Interviewer: The target is ribosomal-protein-alanine acetyltransferase from [Eubacterium] brachy.

Target sequence: MKEFVFRMAEAKDAQAIYEIEMRTFAKPWSLAAITDEIRSGENSAYAICCEKIGGVKEKTKGDIADTSSEKPFKSDIHANGKYASCDEGYEKVIGYCGIRKILDEGYITNVAVDDRYRGNGIGYRIMEFAEKWAKLKNISFLTLEVRKSNYSAIKLYERCGFLRRGTRENYYPDGESVIMMRKDYK

Starting minibinder: SREEVIELIRAYRRGWKAYRKAGKKAAELGLEEEMEEIRKEIAENNKVLDELQKMLEELDEEA

Folding the sequences together gives this model.
């Protein structure tokens, strides 16, 4: 089984987020913009999912205990820029959710999951971490905008408890409508 | 005053929403130079928002 870690992004993750952004969107946000959002920390964050490389010692961990596989790698290989921890190998960012807080309102700014990792519940779990951050920041509600035709994203948000709050026609340059969705806390 | 800081935050929140909307439109239309200008405006607006929200927190701590 592949092993996934869900956590809030740190500045070191900005490059990997940017690379997914570049593959996912025709006009990605800049690396500098992503880095600034992560470093804000007080008013913005990225919830991320990482695949542990080295933890791909695969289903042997899932089927049988193999404690030796956690320790073989030495160290932080900083000179090569590959790994942070030897017992986990290294982490590959495969999905993210950006949030910005303004007063008591939270805005989900972008969500992406690497195409090759879709269908594993990653989007839902990333949203869970994003909501934890929102609650820690005393956000009263999260809101987002989604294309009416983006059925999979809408279903994901509904699974997370977001409700449709409005539709605006001709919102996008191609004439597509936007759905505004919101989830209240407390 | 606290209320003045809140009103400024609300103004910059309106700007943030407007710039994000404009950026999405510019990106979808392939307007690369306009998109880059909008990215710079968003970054500056975010910087001001962060400073104002820090000021609000400091005012709330002093009260």
């Amino acid at each position: 089984m592949k092993e996934f870690v869900f956590r809030m992004a740190e500045a070191k993750d900005a490059q990997a987020i940017y690379e997914i952004e570049m593959r996912t969107f025709a006009k990605p946000w800049s690396l500098a913009a992503i880095t600034d959002e992560i470093r804000s920390g007080e008013n913005s964050a990225y919830a991320i999912c990482c695949e542990k490389i080295g933890g791909v010692k695969e289903k042997t961990k899932g089927d049988i205990a193999d404690t030796s596989s956690e320790k073989p790698f030495k160290s932080d290989i900083h000179a090569n820029g590959k790994y942070a921890s030897c017992d986990e190998g290294y982490e590959k960012v495969i999905g993210y959710c950006g949030i910005r807080k303004i007063l008591d309102e939270g805005y989900i700014t972008n969500v992406a999951v690497d195409d090759r990792y879709r269908g594993n519940g990653i989007g839902y779990r990333i949203m869970e971490f994003a909501e934890k951050w929102a609650k820690l920041k005393n956000i009263s509600f999260l809101t987002l905008e989604v294309r009416k035709s983006n059925y999979s994203a809408i279903k994901l948000y509904e699974r997370c408890g977001f409700l449709r709050r409005g539709t605006r026609e001709n919102y996008y340059p191609d004439g597509e409508s936007v759905i505004m969705m919101r989830k209240d806390y407390k | 005053s606290r209320e003045e800081v809140i009103e400024l935050i609300r103004a910059y929140r309106r700007g943030w929403k407007a710039y994000r909307k404009a950026g999405k439109k510019a990106a979808e239309l392939g307007l690369e130079e306009e998109m880059e200008e909008i990215r710079k405006e968003i970054a500056e607006n975010n910087k001001v928002l962060d400073e104002l929200q820090k000021m609000l927190e400091e005012l709330d701590e002093e009260a």

Designer: All structures and binding effects here are computed, not measured.

Interviewer: The first step is Gly23Arg, in the binder's first helix, where glycine has no steady target contact. Is binding predicted to be better or worse?

Designer: Better, so this becomes the working design. Arg23 rests against target Trp29, and binder Arg39 gains contacts with target Ala32, Ala33 and Asp36, though some contacts elsewhere disappear. Arginine probably suits the aromatic ring, and favors a helix more than glycine does.

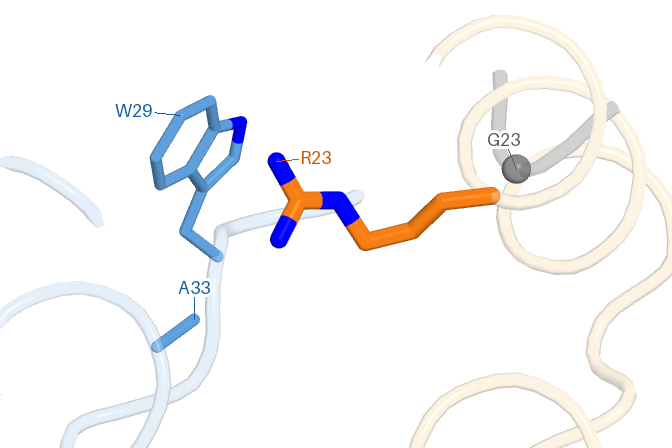
Gly23Arg near target Trp29 and Ala33, with old side chains gray, new ones orange and target residues blue. Each close-up shows one of several predicted models, with close polar atoms joined by dashes; the discussion ignores those that don't recur across predictions.

Interviewer: Next come Arg23Gly, Ile38Val and Asn45Asp. Only Arg23 touches the target, at Trp29. Is the modelled binding tighter or looser?

Designer: Much looser. None of the new residues makes steady contact, and binder Arg39 loses its recent gains. Removing Arg23 likely contributes, but the second-helix mutations may too.

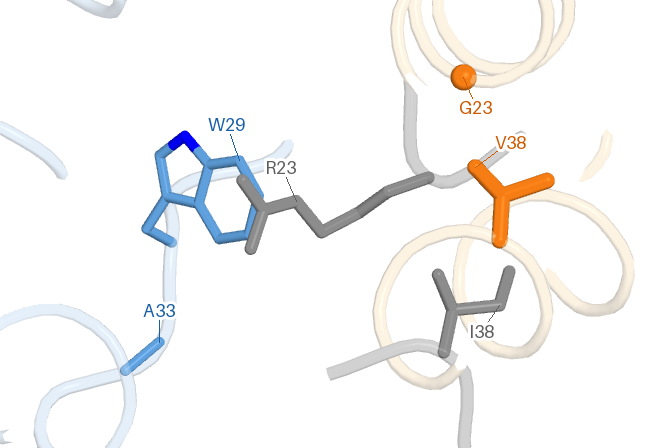
Arg23Gly and Ile38Val, with target Trp29 and Ala33.

Interviewer: Ala27Asn replaces a first-helix alanine that grazes target Lys27. Keep or toss, on predicted binding?

Designer: Either; it is about the same, so alanine stays. Asparagine lies against that lysine and hydrogen-bonds to its backbone, perhaps only repaying the cost of shedding water.

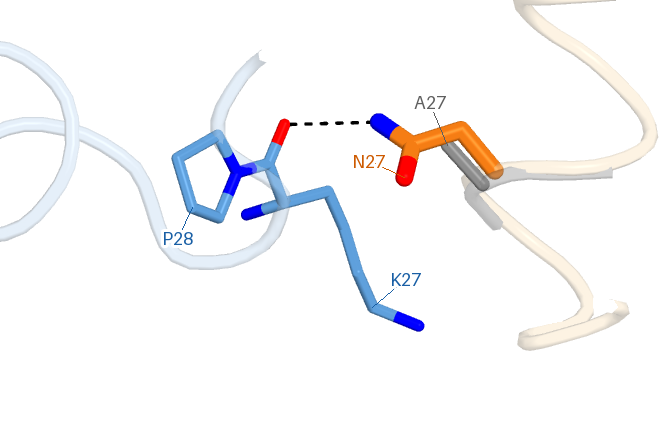
Ala27Asn, with target Lys27 and Pro28.

Interviewer: Take Arg39Val with Asp50Leu, in the second helix. Arg39 touches target Ala32 and Ala33 and salt-bridges Asp36. Asp50 hydrogen-bonds to target Ser40 and Asn43 and salt-bridges Arg100. Better or worse in the model?

Designer: Far worse. Val39 meets target Trp29 instead, and Leu50 only brushes Ser40 and Asn43. Hydrocarbon side chains cannot replace those polar bonds, which probably explains the drop, though neither mutation is isolated.

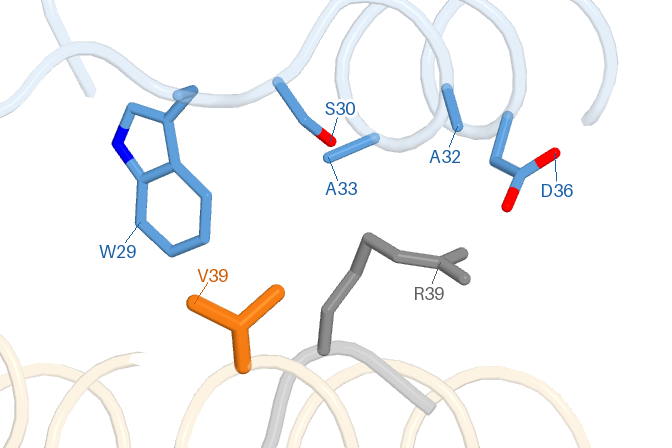
Arg39Val, with target Trp29, Ser30, Ala32, Ala33 and Asp36.

Interviewer: What about Arg13Lys with Asp50Glu? Arg13 leans on target Ile102 and salt-bridges Glu105, while Asp50 holds Ser40, Asn43 and Arg100. Predicted tighter or looser?

Designer: Far looser, with no reliable bound arrangement to inspect. Both charges are preserved, so reach or shape may matter at one or both positions.

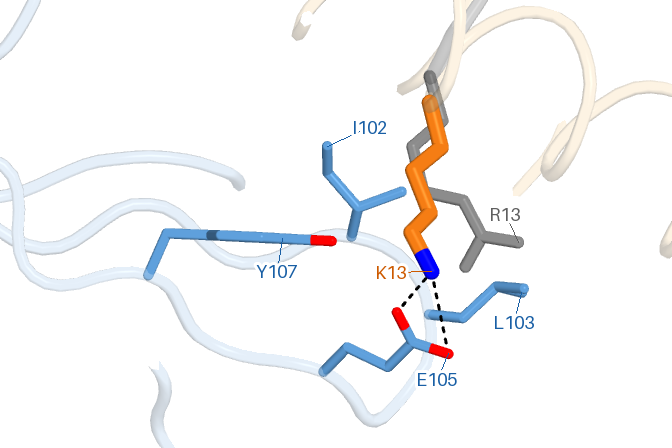
Arg13Lys, with target Ile102, Leu103, Glu105 and Tyr107.

Interviewer: Now Ala22Tyr and Asn46Asp. Ala22 has no steady contact, and Asn46 sits against target Arg100. Do the predictions say keep or toss?

Designer: Toss; binding worsens sharply. Tyr22 finds no partner. Asp46 salt-bridges Arg100, but binder Asp50 loses its bonds to that arginine and to Ser40. The two aspartates may compete, although the tyrosine could also be responsible.

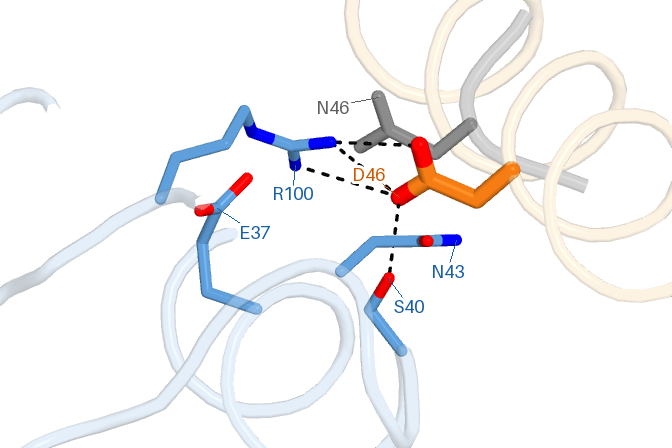
Asn46Asp, with target Glu37, Ser40, Asn43 and Arg100.

Interviewer: Then Asp50Asn with Gln53Leu. Asp50 has those same polar partners, and Gln53 touches target Ile102 and hydrogen-bonds to the backbone of Lys101 and Leu103. Is binding expected to be better or worse?

Designer: Much worse, and the model cannot place the binder with confidence. Asparagine lacks the charge for a salt bridge, and leucine's side chain cannot hydrogen-bond; either loss could matter.

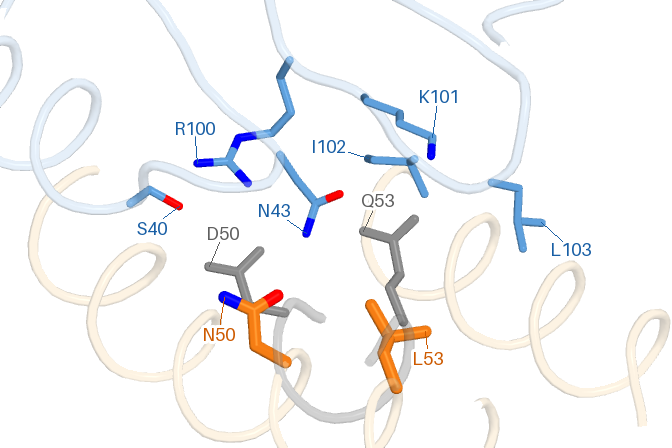
Gln53Leu and Asp50Asn laid onto the earlier design's pose, with target Ser40, Asn43, Arg100, Lys101, Ile102 and Leu103.

Interviewer: Consider Lys25His and Glu62Ala. Lys25 rests on target Pro173, while Glu62, near the binder's end, has no steady contact. Tighter or looser, as computed?

Designer: Tighter, and both join the working design. His25 keeps the proline contact and adds a hydrogen bond to target Tyr171's backbone. Its ring plausibly fits this loop well, but Ala62, though making no contact, may share the credit.

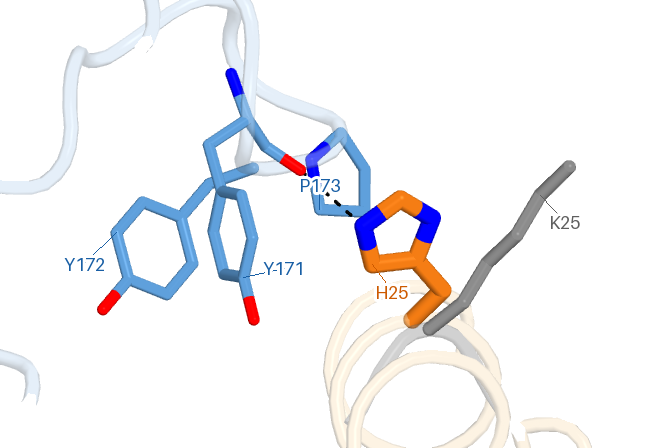
Lys25His, with target Tyr171, Tyr172 and Pro173.

Interviewer: Ile9Phe and Lys21Arg change first-helix residues touching target Leu103 and Tyr171, respectively. Keep or toss?

Designer: Toss; predicted binding falls steeply, and no dependable pose emerges. Phenylalanine might be too bulky beside Leu103, but no contacts are available to confirm that or clear the arginine.

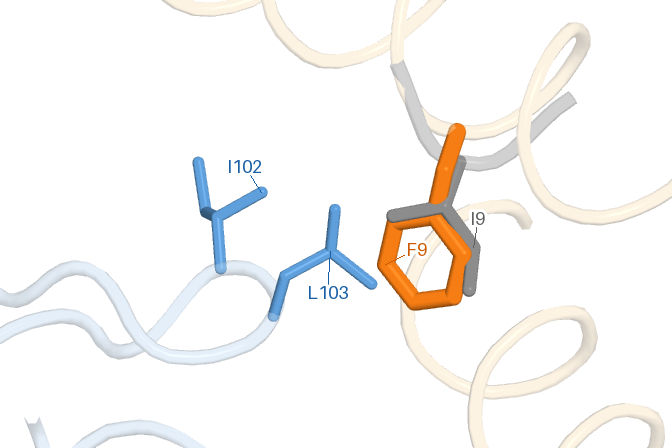
Ile9Phe, with target Ile102 and Leu103.

Interviewer: Next, His25Asn with Gln53Glu. His25 engages target Tyr171 and Pro173, and Gln53 bonds to the backbone of Lys101 and Leu103. Better or worse in the prediction?

Designer: Worse. Asn25 keeps Pro173 but loses the Tyr171 bond. Glu53 retains its Leu103 bond, but trades the Lys101 backbone bond for a salt bridge with that lysine. The backbone bonds may be worth more than the new charge pair.

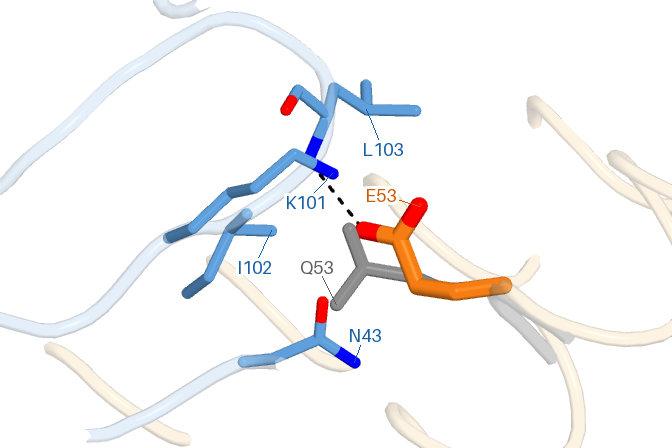
Gln53Glu, with target Asn43, Lys101, Ile102 and Leu103.

Interviewer: How about Trp16Gln and Arg39Gln? Trp16 lies across target Arg100, Ile102 and Tyr107, and Arg39 meets Ala32, Ala33 and Asp36. Modelled as tighter or looser?

Designer: Looser. Gln16 has no steady contact, while Gln39 shifts to target Trp29 and Ser30's backbone. Losing both a broad aromatic surface and a salt bridge apparently outweighs the contacts gained.

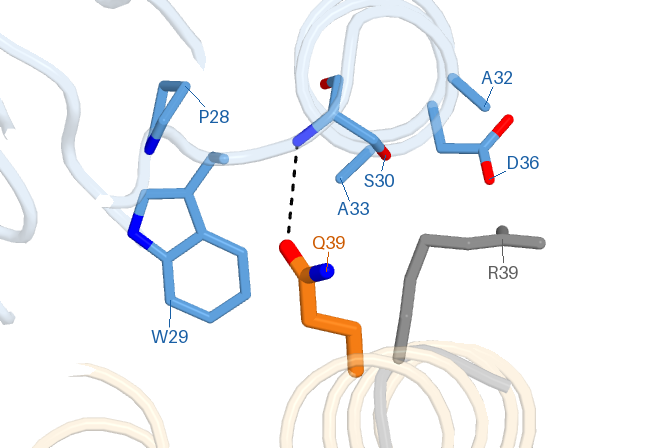
Arg39Gln, with target Pro28, Trp29, Ser30, Ala32, Ala33 and Asp36.

Interviewer: Now Ser1Gly, Gly15Ala and Ile42Thr. Only Ile42 reaches the target, just skimming Glu37. Keep or toss?

Designer: Keep; predicted binding improves, and all three enter the working design. None touches the target steadily, though binder Arg20 gains a hydrogen bond to target Ile108's backbone. Ala15 may steady the first helix, but the contacts don't reveal which mutation helps.

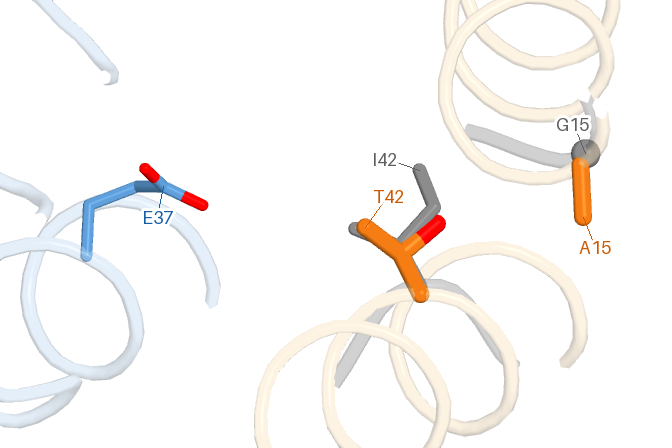
Ile42Thr and Gly15Ala, with target Glu37.

Interviewer: Leu49Ile alters a second-helix residue nestled against target Ile102. Is predicted binding better or worse?

Designer: Neither; about the same, so leucine stays. Isoleucine keeps the contact, suggesting that either hydrophobic shape serves. Binder Gln53 gains a hydrogen bond to target Asn43, while Asn46 loses one to Glu37.

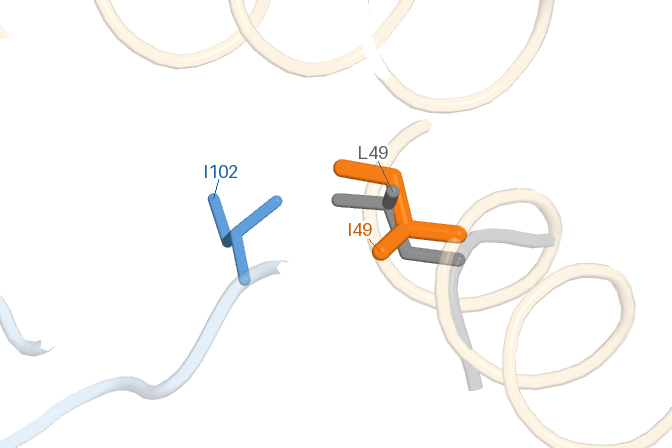
Leu49Ile, with target Ile102.

Interviewer: Take Ala11Gly with Ala27Asn. Ala11 has no steady contact, and Ala27 touches target Lys27. Tighter or looser?

Designer: Neither; computed affinity roughly matches the working design, so neither is adopted. Gly11 makes no contact, and Asn27 again bonds to the lysine's backbone without evident benefit.

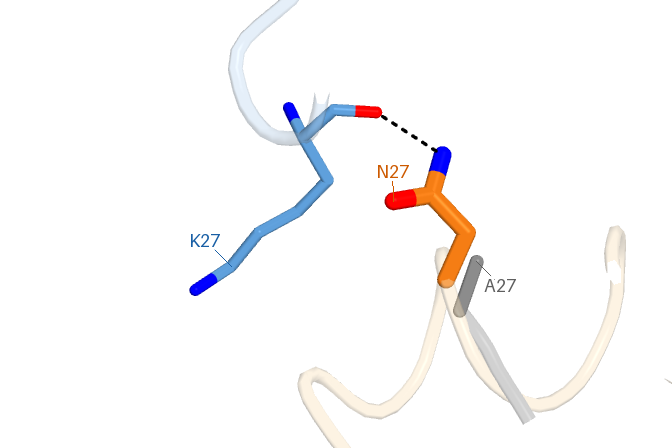
Ala27Asn, with target Lys27.

Interviewer: And Ala27Asn alone, with the alanine still against target Lys27? Keep or toss?

Designer: Either; predicted binding is essentially unaffected, and alanine remains. The same backbone bond forms, so the previous tie probably wasn't Gly11 masking a gain.

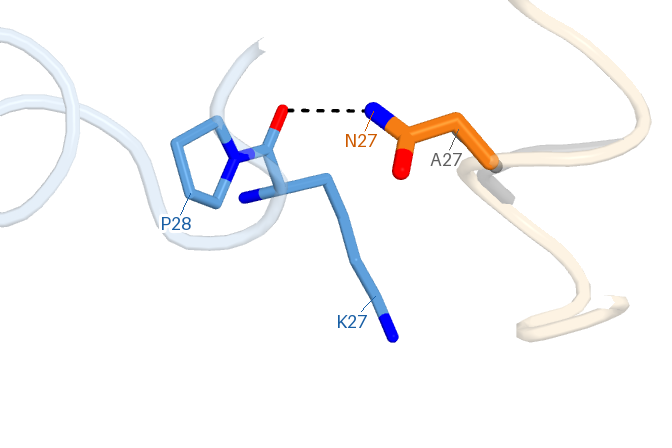
Ala27Asn, with target Lys27 and Pro28.

Interviewer: Next are Arg13Ser, Lys17Thr and Lys21Arg. Arg13 engages target Ile102 and Glu105, Lys17 touches Tyr107, and Lys21 touches Tyr171. Better or worse in the model?

Designer: Worse. Ser13 keeps Ile102 but loses the salt bridge, although binder Arg10 picks up Glu105. Thr17 no longer reaches Tyr107. Arg21 retains Tyr171 but approaches the similarly charged target Arg168. Shorter reach and repulsion could both contribute.

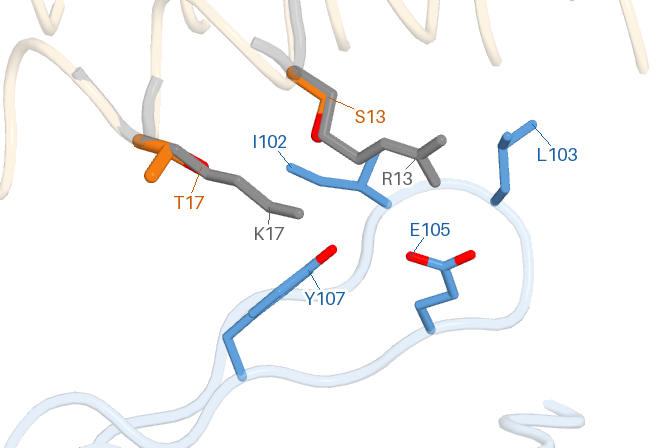
Arg13Ser and Lys17Thr, with target Ile102, Leu103, Glu105 and Tyr107.

Interviewer: Which design comes out best overall?

Designer: The one carrying Ser1Gly, Gly15Ala, Gly23Arg, Lys25His, Ile42Thr and Glu62Ala. It is predicted to bind far better than the start, with a confidently modelled interface.

Final sequence: GREEVIELIRAYRRAWKAYRKARKHAAELGLEEEMEEIRKETAENNKVLDELQKMLEELDEAA

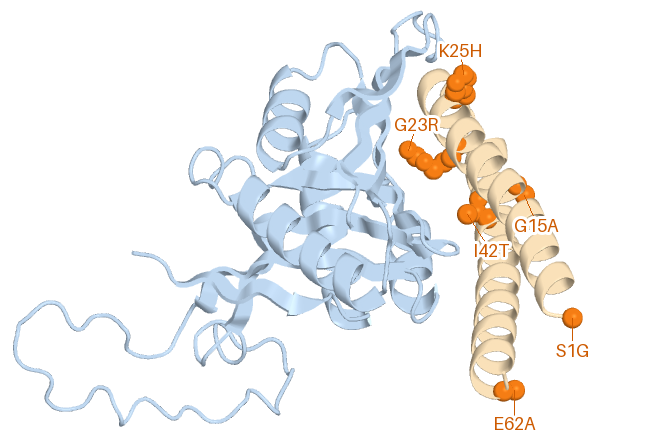
The final complex, with the target pale blue, the binder pale orange and side chains differing from the start as orange spheres.

Interviewer: What does this target want from a binder?

Designer: The predictions favor covering the target's Arg100-to-Tyr107 stretch with hydrophobic Ile9, Trp16 and Leu49 or Ile49, alongside the long side chains of Arg13 and Lys17. At the target's loops, they favor Arg23 against Trp29, and Lys21 and His25 by Tyr171 and Pro173. Position 27 accepts alanine or asparagine.

They also favor matched polar partners: binder Arg13 with target Glu105, Arg39 with Asp36, Asp50 with Ser40, Asn43 and Arg100, and Gln53 with the backbone of Lys101 and Leu103. Binder Lys24 and Glu28 pair with target Glu145 and Arg147, though neither is varied.

Variants that replace Asp50, shorten Arg39, enlarge Ile9, add an acid at 46 or put arginine at 21 all fare worse in the model. Each includes other mutations, so these are cautions rather than isolated effects. An added hydrogen bond or salt bridge does not by itself ensure better predicted binding.